# A minibinder against an EthD domain protein

The target is an EthD domain-containing protein from the bacterial family Sphingomonadaceae. Its site is largely helical, running from a tyrosine and a methionine at one end, past a run of alanines and charged residues, to a leucine and a serine, with an arginine on a nearby strand.

Target sequence: MFKAICLIRRKPGMTREAFIDRYENGHAVLCAKLIPGMAGYVRRYVVPDQTFLYPGAPDLDFDVVTELWYENREAYEASMKSLEDPAAAHALAEDERKLFDLSSIRRFIVEERTSALPPGGSGQ

Starting binder, 68 residues: SKEELRKELKTAIKIAEELIEEAKKEGDDPDELEEVLEVLKEKYRNVDNVMSFDITMVLAYFEELKES

In silico complex, binder last:
Amino acid sequence: MFKAICLIRRKPGMTREAFIDRYENGHAVLCAKLIPGMAGYVRRYVVPDQTFLYPGAPDLDFDVVTELWYENREAYEASMKSLEDPAAAHALAEDERKLFDLSSIRRFIVEERTSALPPGGSGQ
Amino acid sequence: SKEELRKELKTAIKIAEELIEEAKKEGDDPDELEEVLEVLKEKYRNVDNVMSFDITMVLAYFEELKES
């Protein structure tokens, strides 16, 4: 899988609960229809008060890790090219302004590696 | 094209600077416009090194901001 990761902070003044509700029931539904070629679409919300930071580490500056999965880089690039259409870009921008702190948004690509795990290791 | 996006960025920067000046004269808060202006300038300086989608989104954000 080819994965793009977005780190996003919610718009100032919005509660976490309102953010999750609006993202899951509004923006995510729009994006699932509008963004072509995804093989997966995942939002991972930061759980309050359960973050470990080493001394001197800055606080987290995002509320959600959003993942866009594609079969390969070519599918991702074709999807992004399609979204350059002015109507699509405008629809995304309009909805994002209502929900996100746009100055916080960072999108990057990852290389994923997985480990084989022992059977029954989590059996509690 | 990148050349078209470069021209759009230059136009957007000029308009943003004008709107910021107008906001200051009217006693309105220019902070959101100033944040977007800095992003527009950064994309303009790096137009050849960023995805066209990213430039398109910043331009679309600026259009939405102007309408509000």

All structures and outcomes here were computed, not measured: effects on binding were predicted by scoring modelled interfaces.

At the start, the binder engaged the target mainly through its third helix. Binder Met51, just before that helix, lay against target Tyr76 and Met80, while binder Asp54 formed a salt bridge with target Arg107.

## Helices 2 and 3 along the site

The first trial put isoleucine in place of binder Thr56, which rested against target Glu84. The design ranked lower, and the model could not place it with confidence. A wholly nonpolar side chain may be a poorer neighbour for a carboxylate than threonine is.

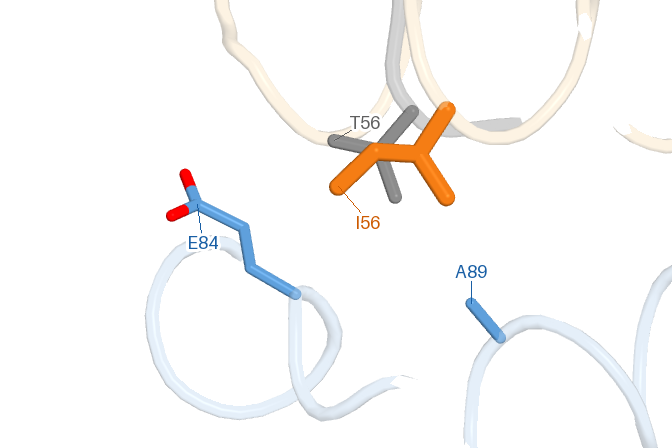
Isoleucine in place of Thr56 near target Glu84 and Ala89, with the old side chain gray, the new one orange and the target's residues blue. Here and below, any dashes link polar atoms that lie close in one sampled model; the text follows the consensus of the predictions, so the two can differ.

Next came methionine in place of Val39, a helix 2 residue with no consistent target contact. The modelled interface improved, making this the best design so far. Met39 reached target Leu102 and Ser103, probably because its long, flexible side chain spanned a gap that valine could not. Binder Tyr61 also shifted from target Arg97 to Ala93 and gained a hydrogen bond to Glu96.

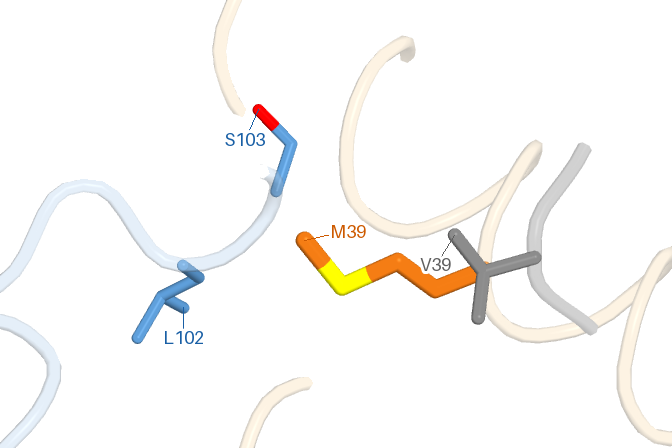
Methionine in place of Val39, with target Leu102 and Ser103.

The third trial placed valine at binder Glu64, which hydrogen-bonded to target His90 and lay against His90, Ala93 and Glu94, close to the last one's negative charge. This was predicted to boost binding greatly and was carried forward. Valine kept all three packing contacts, and binder Glu67 took over the hydrogen bond to His90. Removing an acid pressed against Glu94 likely helped, although Glu67 now sat near that charge.

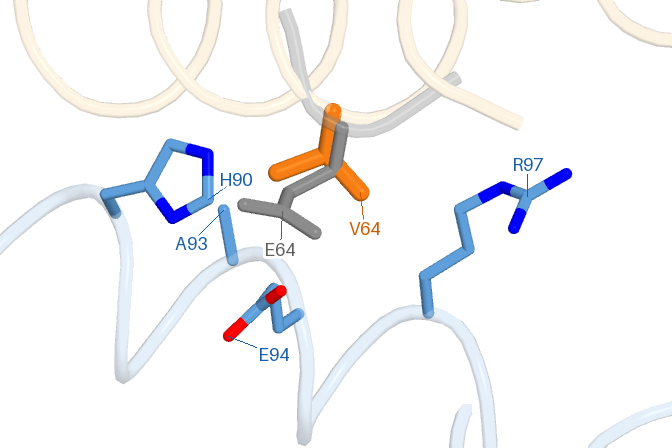
Valine in place of Glu64, with target His90, Ala93, Glu94 and Arg97.

Three replacements then came together: lysine for binder Glu17, lysine for Ala60 and isoleucine for Leu65. Glu17 had no regular target contact, Ala60 sat against target Ala89, and Leu65 grazed target Arg97. Predicted binding was sharply reduced, with no reliable pose. Lysine may be too large for the alanine-to-alanine contact, but the three effects could not be separated.

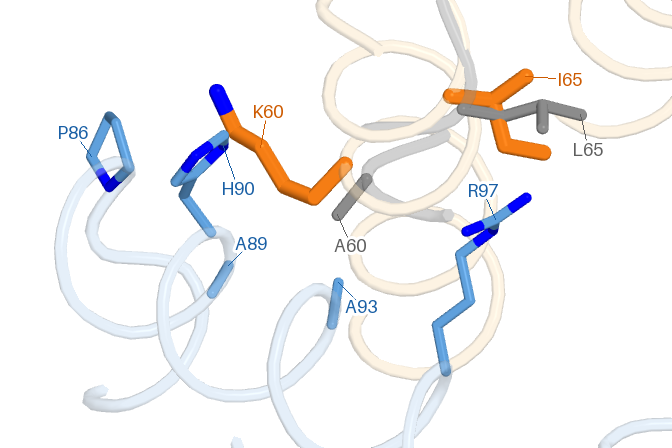
Lysine in place of Ala60 and isoleucine in place of Leu65, with target Pro86, Ala89, His90, Ala93 and Arg97.

## Helix 1 and the charged rim

Arginine in place of binder Lys2 altered a helix 1 residue that lay away from the target. Predicted binding was essentially unchanged, and Lys2 stayed. Arginine made no lasting contact either, as might be expected of a like-for-like exchange outside the interface.

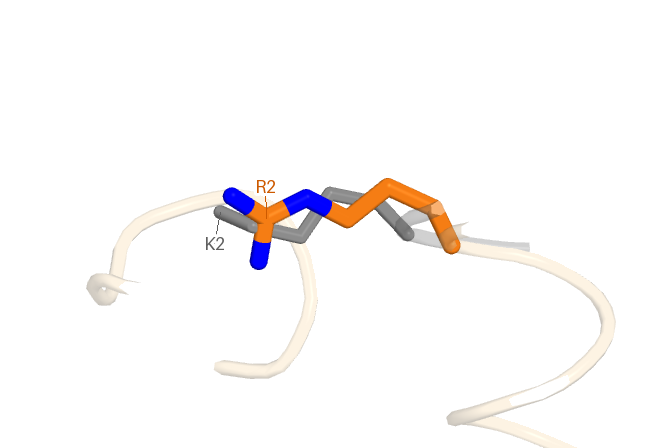
Arginine in place of Lys2, with no target residue close enough to draw.

The sixth trial put glutamine in place of binder Glu32, the salt-bridge partner of target Arg97. The modelled interface deteriorated markedly. Glutamine only brushed the arginine, and binder Met39 lost contact with target Leu102. Since the two side chains are similar in shape, the negative charge probably helped hold helix 2 against the target.

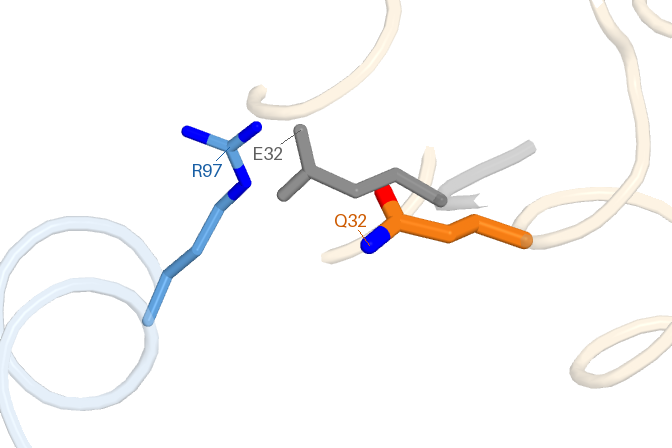
Glutamine in place of Glu32, with target Arg97.

## The aromatic and aliphatic residues of helix 3

Binder Phe53 nestled against target Met80, Leu83 and Arg107, with a backbone hydrogen bond to Glu84. With tyrosine in its place, the design ranked about level with the best design so far, which retained phenylalanine. Every contact survived, suggesting that the ring did the work and the hydroxyl was merely tolerated.

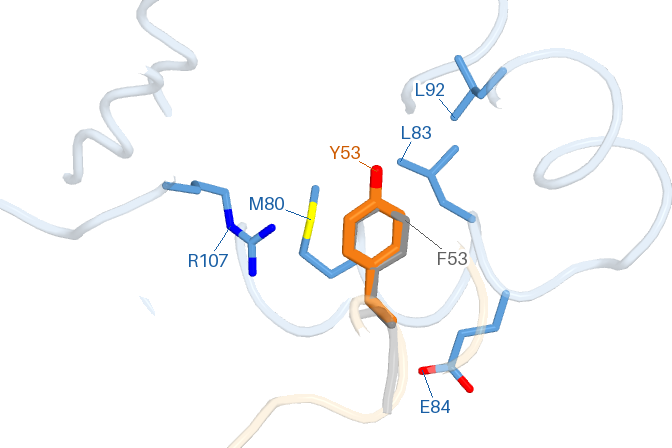
Tyrosine in place of Phe53, with target Met80, Leu83, Glu84, Leu92 and Arg107.

Threonine was then tried in place of binder Leu65, which had only a glancing contact with target Arg97. The variant was far less likely to bind, by the model, and had no dependable pose. So faint a contact does not explain the loss; perhaps leucine supported the binder's own helix packing.

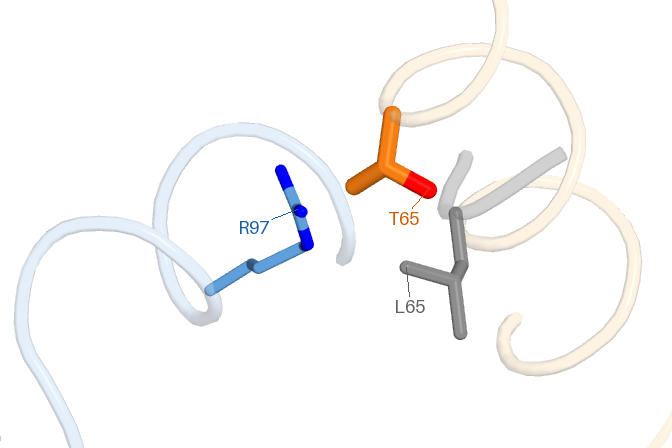
Threonine in place of Leu65, laid onto the earlier design's pose, with target Arg97.

The ninth trial put phenylalanine in place of binder Tyr61, which lay against target Ala93 and Leu102 and hydrogen-bonded to Glu96. It was predicted to diminish binding greatly. The ring kept both packing partners, but the hydrogen bond vanished and binder Met39 came away from Leu102 and Ser103. This hydroxyl apparently helped fix the binder's position.

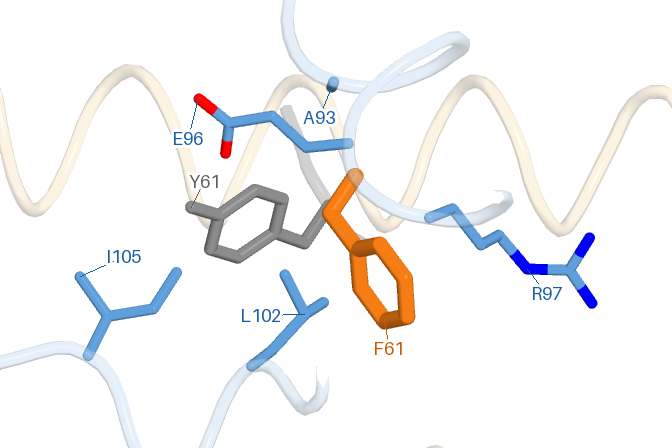
Phenylalanine in place of Tyr61, with target Ala93, Glu96, Arg97, Leu102 and Ile105.

Tyrosine in place of Leu65 revisited the binder residue that skimmed target Arg97. The design ranked much lower. Tyrosine hardly touched the arginine either, while binder Met39 lost both target contacts and Tyr61 moved from target Ala93 to Arg97. The bulky ring may have displaced its neighbours.

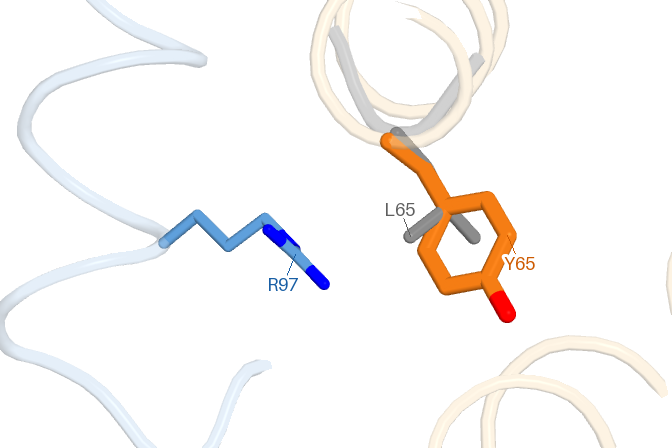
Tyrosine in place of Leu65, with target Arg97.

Another trial combined asparagine for binder Ser52, lysine for Ala60 and isoleucine for Leu65. The original residues grazed target Glu84, sat against Ala89 and skimmed Arg97, respectively. The modelled interface deteriorated severely, leaving no trustworthy pose. Crowding by Lys60 was again plausible, though that replacement was never tested alone.

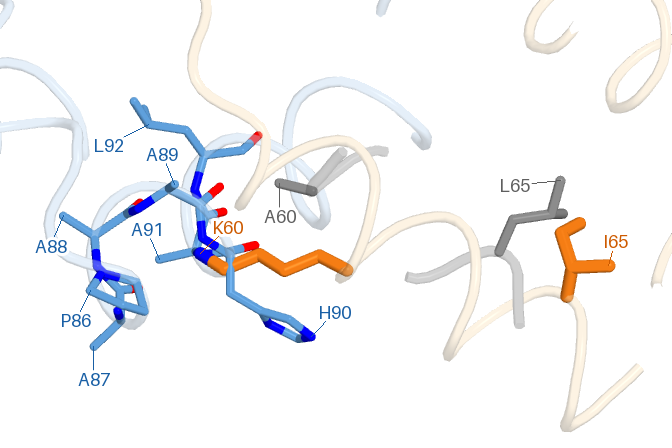
Lysine in place of Ala60 and isoleucine in place of Leu65, laid onto the earlier design's pose, with target residues Pro86 through Leu92.

## Helix 2 beside Leu102 and Ser103

The twelfth trial introduced methionine for binder Glu35, arginine for Glu38 and isoleucine for Leu65. Glu35 hydrogen-bonded to target Ser103 but sat near the like-charged Asp101; Glu38 had no persistent contact, and Leu65 brushed Arg97. Predicted binding improved, and all three replacements were carried forward. Met35 settled against Leu102 and Ser103, while Arg38 stayed off the target and Ile65 still only skimmed Arg97. Trading repulsion for packing is a plausible reason, but no replacement was isolated. Isoleucine's acceptability here cast further suspicion on Lys60 in the earlier combinations.

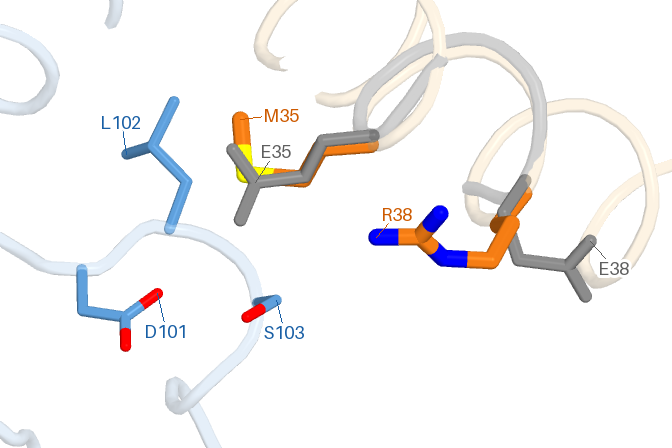
Methionine in place of Glu35 and arginine in place of Glu38, with target Asp101, Leu102 and Ser103.

## Helix 3 from Glu84 to Arg97

Glycine in place of binder Ser52 removed a side chain that scarcely met target Glu84. The ranking hardly moved, and serine was retained. Glycine made the same marginal contact, so this side chain seemed to contribute little.

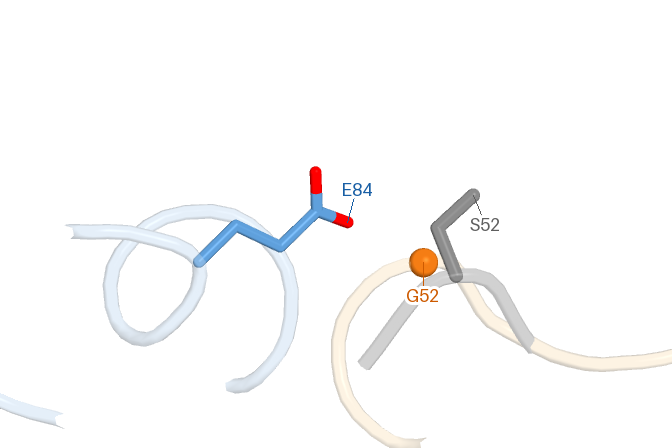
Glycine in place of Ser52, with target Glu84.

Asparagine was next put in place of binder Met57, which fitted against target Ala89, Leu92 and Ala93. Predicted binding fell steeply, and the model found no convincing arrangement. A short polar amide probably could neither fill this hydrophobic patch nor find hydrogen-bond partners there.

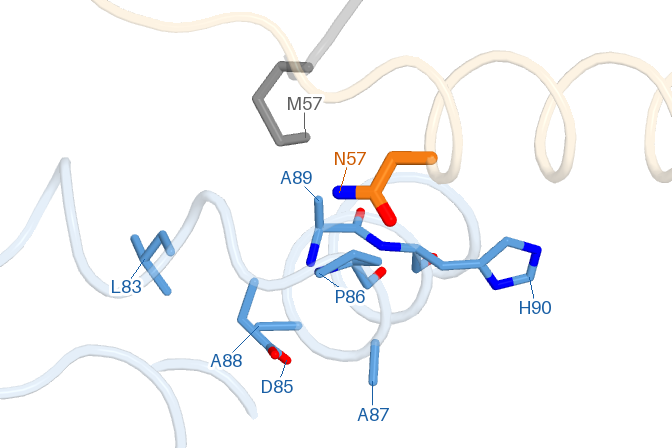
Asparagine in place of Met57, laid onto the earlier design's pose, with target Leu83 and residues Asp85 through His90.

The fifteenth trial restored glutamate in place of binder Val64, which lay against target His90, Ala93 and Glu94. The design ranked lower. Glutamate regained its hydrogen bond to His90, but binder Glu67 lost its own, and the like-charge pairing with Glu94 returned. This supported the earlier inference that an acid fits poorly here.

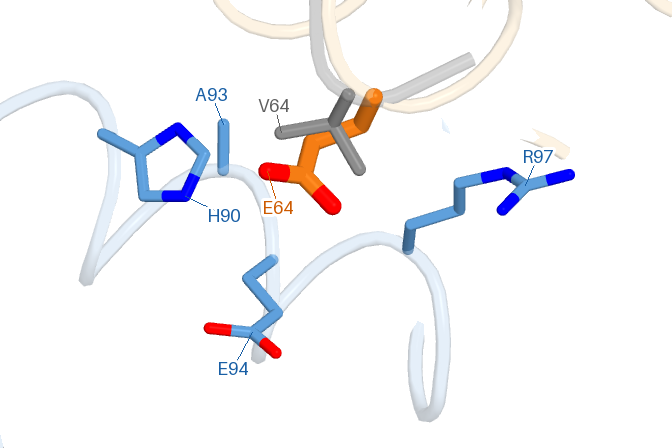
Glutamate in place of Val64, with target His90, Ala93, Glu94 and Arg97.

Asparagine in place of Val64 put a neutral polar group at the same three-residue contact. By the model, this variant was much less likely to bind. Asparagine hydrogen-bonded to target Arg97 but abandoned His90 and Ala93. Removing the charge was therefore not enough; valine's nonpolar packing probably mattered too.

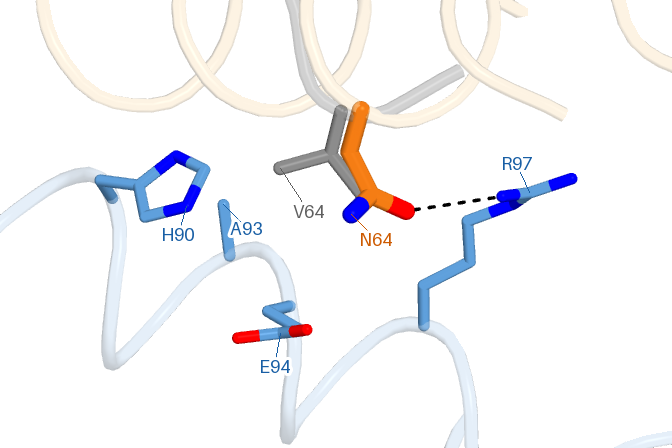
Asparagine in place of Val64, with target His90, Ala93, Glu94 and Arg97.

Leucine for binder Glu32, glutamate for Ile65 and threonine for Ser68 changed three neighbours of target Arg97, which had respectively formed a salt bridge with it, grazed it and hydrogen-bonded to it. The modelled interface deteriorated greatly. Glu65 made a new salt bridge and Thr68 kept the hydrogen bond, but Leu32 lost the target and both helix 2 methionines left Leu102. Relocating the salt bridge may have unmoored helix 2, though the individual effects remained unresolved.

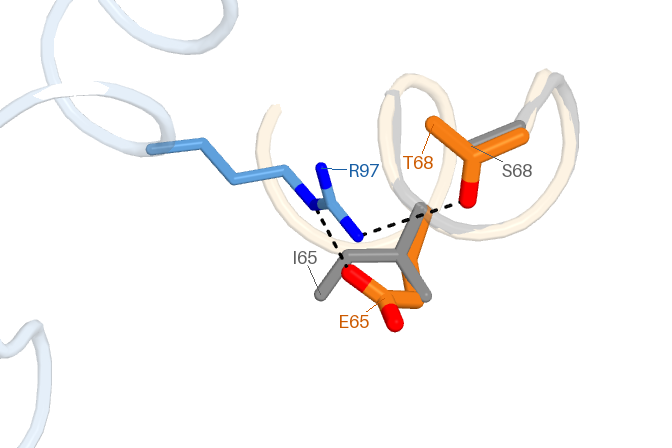
Threonine in place of Ser68 and glutamate in place of Ile65, with target Arg97.

## The whole interface

The best design overall came from the twelfth trial and ranked far higher than the start, with a confidently predicted interface. It carried the replacements Met35, Arg38, Met39, Val64 and Ile65.

Final sequence: SKEELRKELKTAIKIAEELIEEAKKEGDDPDELEMVLRMLKEKYRNVDNVMSFDITMVLAYFEVIKES

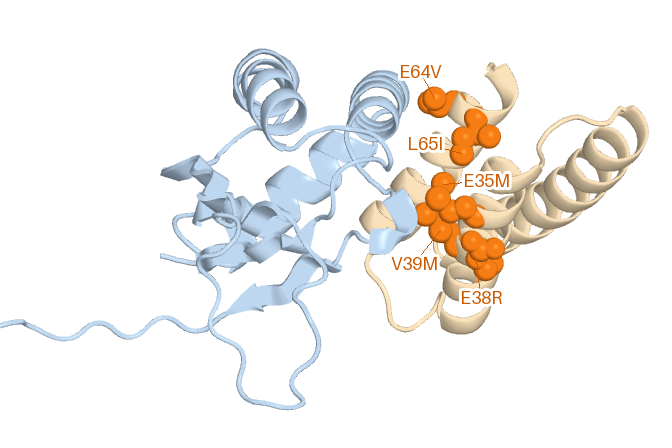
The whole final complex, with the target pale blue, the binder pale orange and the side chains that differ from the start as orange spheres.

The predictions favor a nonpolar face along binder helix 3: an aromatic ring at 53 against target Met80 and Leu83, methionine at 57 against Ala89, Leu92 and Ala93, and valine at 64 against His90, Ala93 and Glu94. They also favor extending that face onto helix 2, with methionine at 39, and probably at 35, reaching target Leu102 and Ser103.

Two polar contacts appear especially valuable: binder Tyr61's hydrogen bond to target Glu96 and binder Glu32's salt bridge with target Arg97. Binder Met51 and Asp54 kept their contacts but were never varied.

The predictions argue against polar side chains at binder positions 57 and 64, isoleucine in place of Thr56, and probably lysine at 60. Position 65 appears to need leucine or isoleucine, despite making so little contact with the target.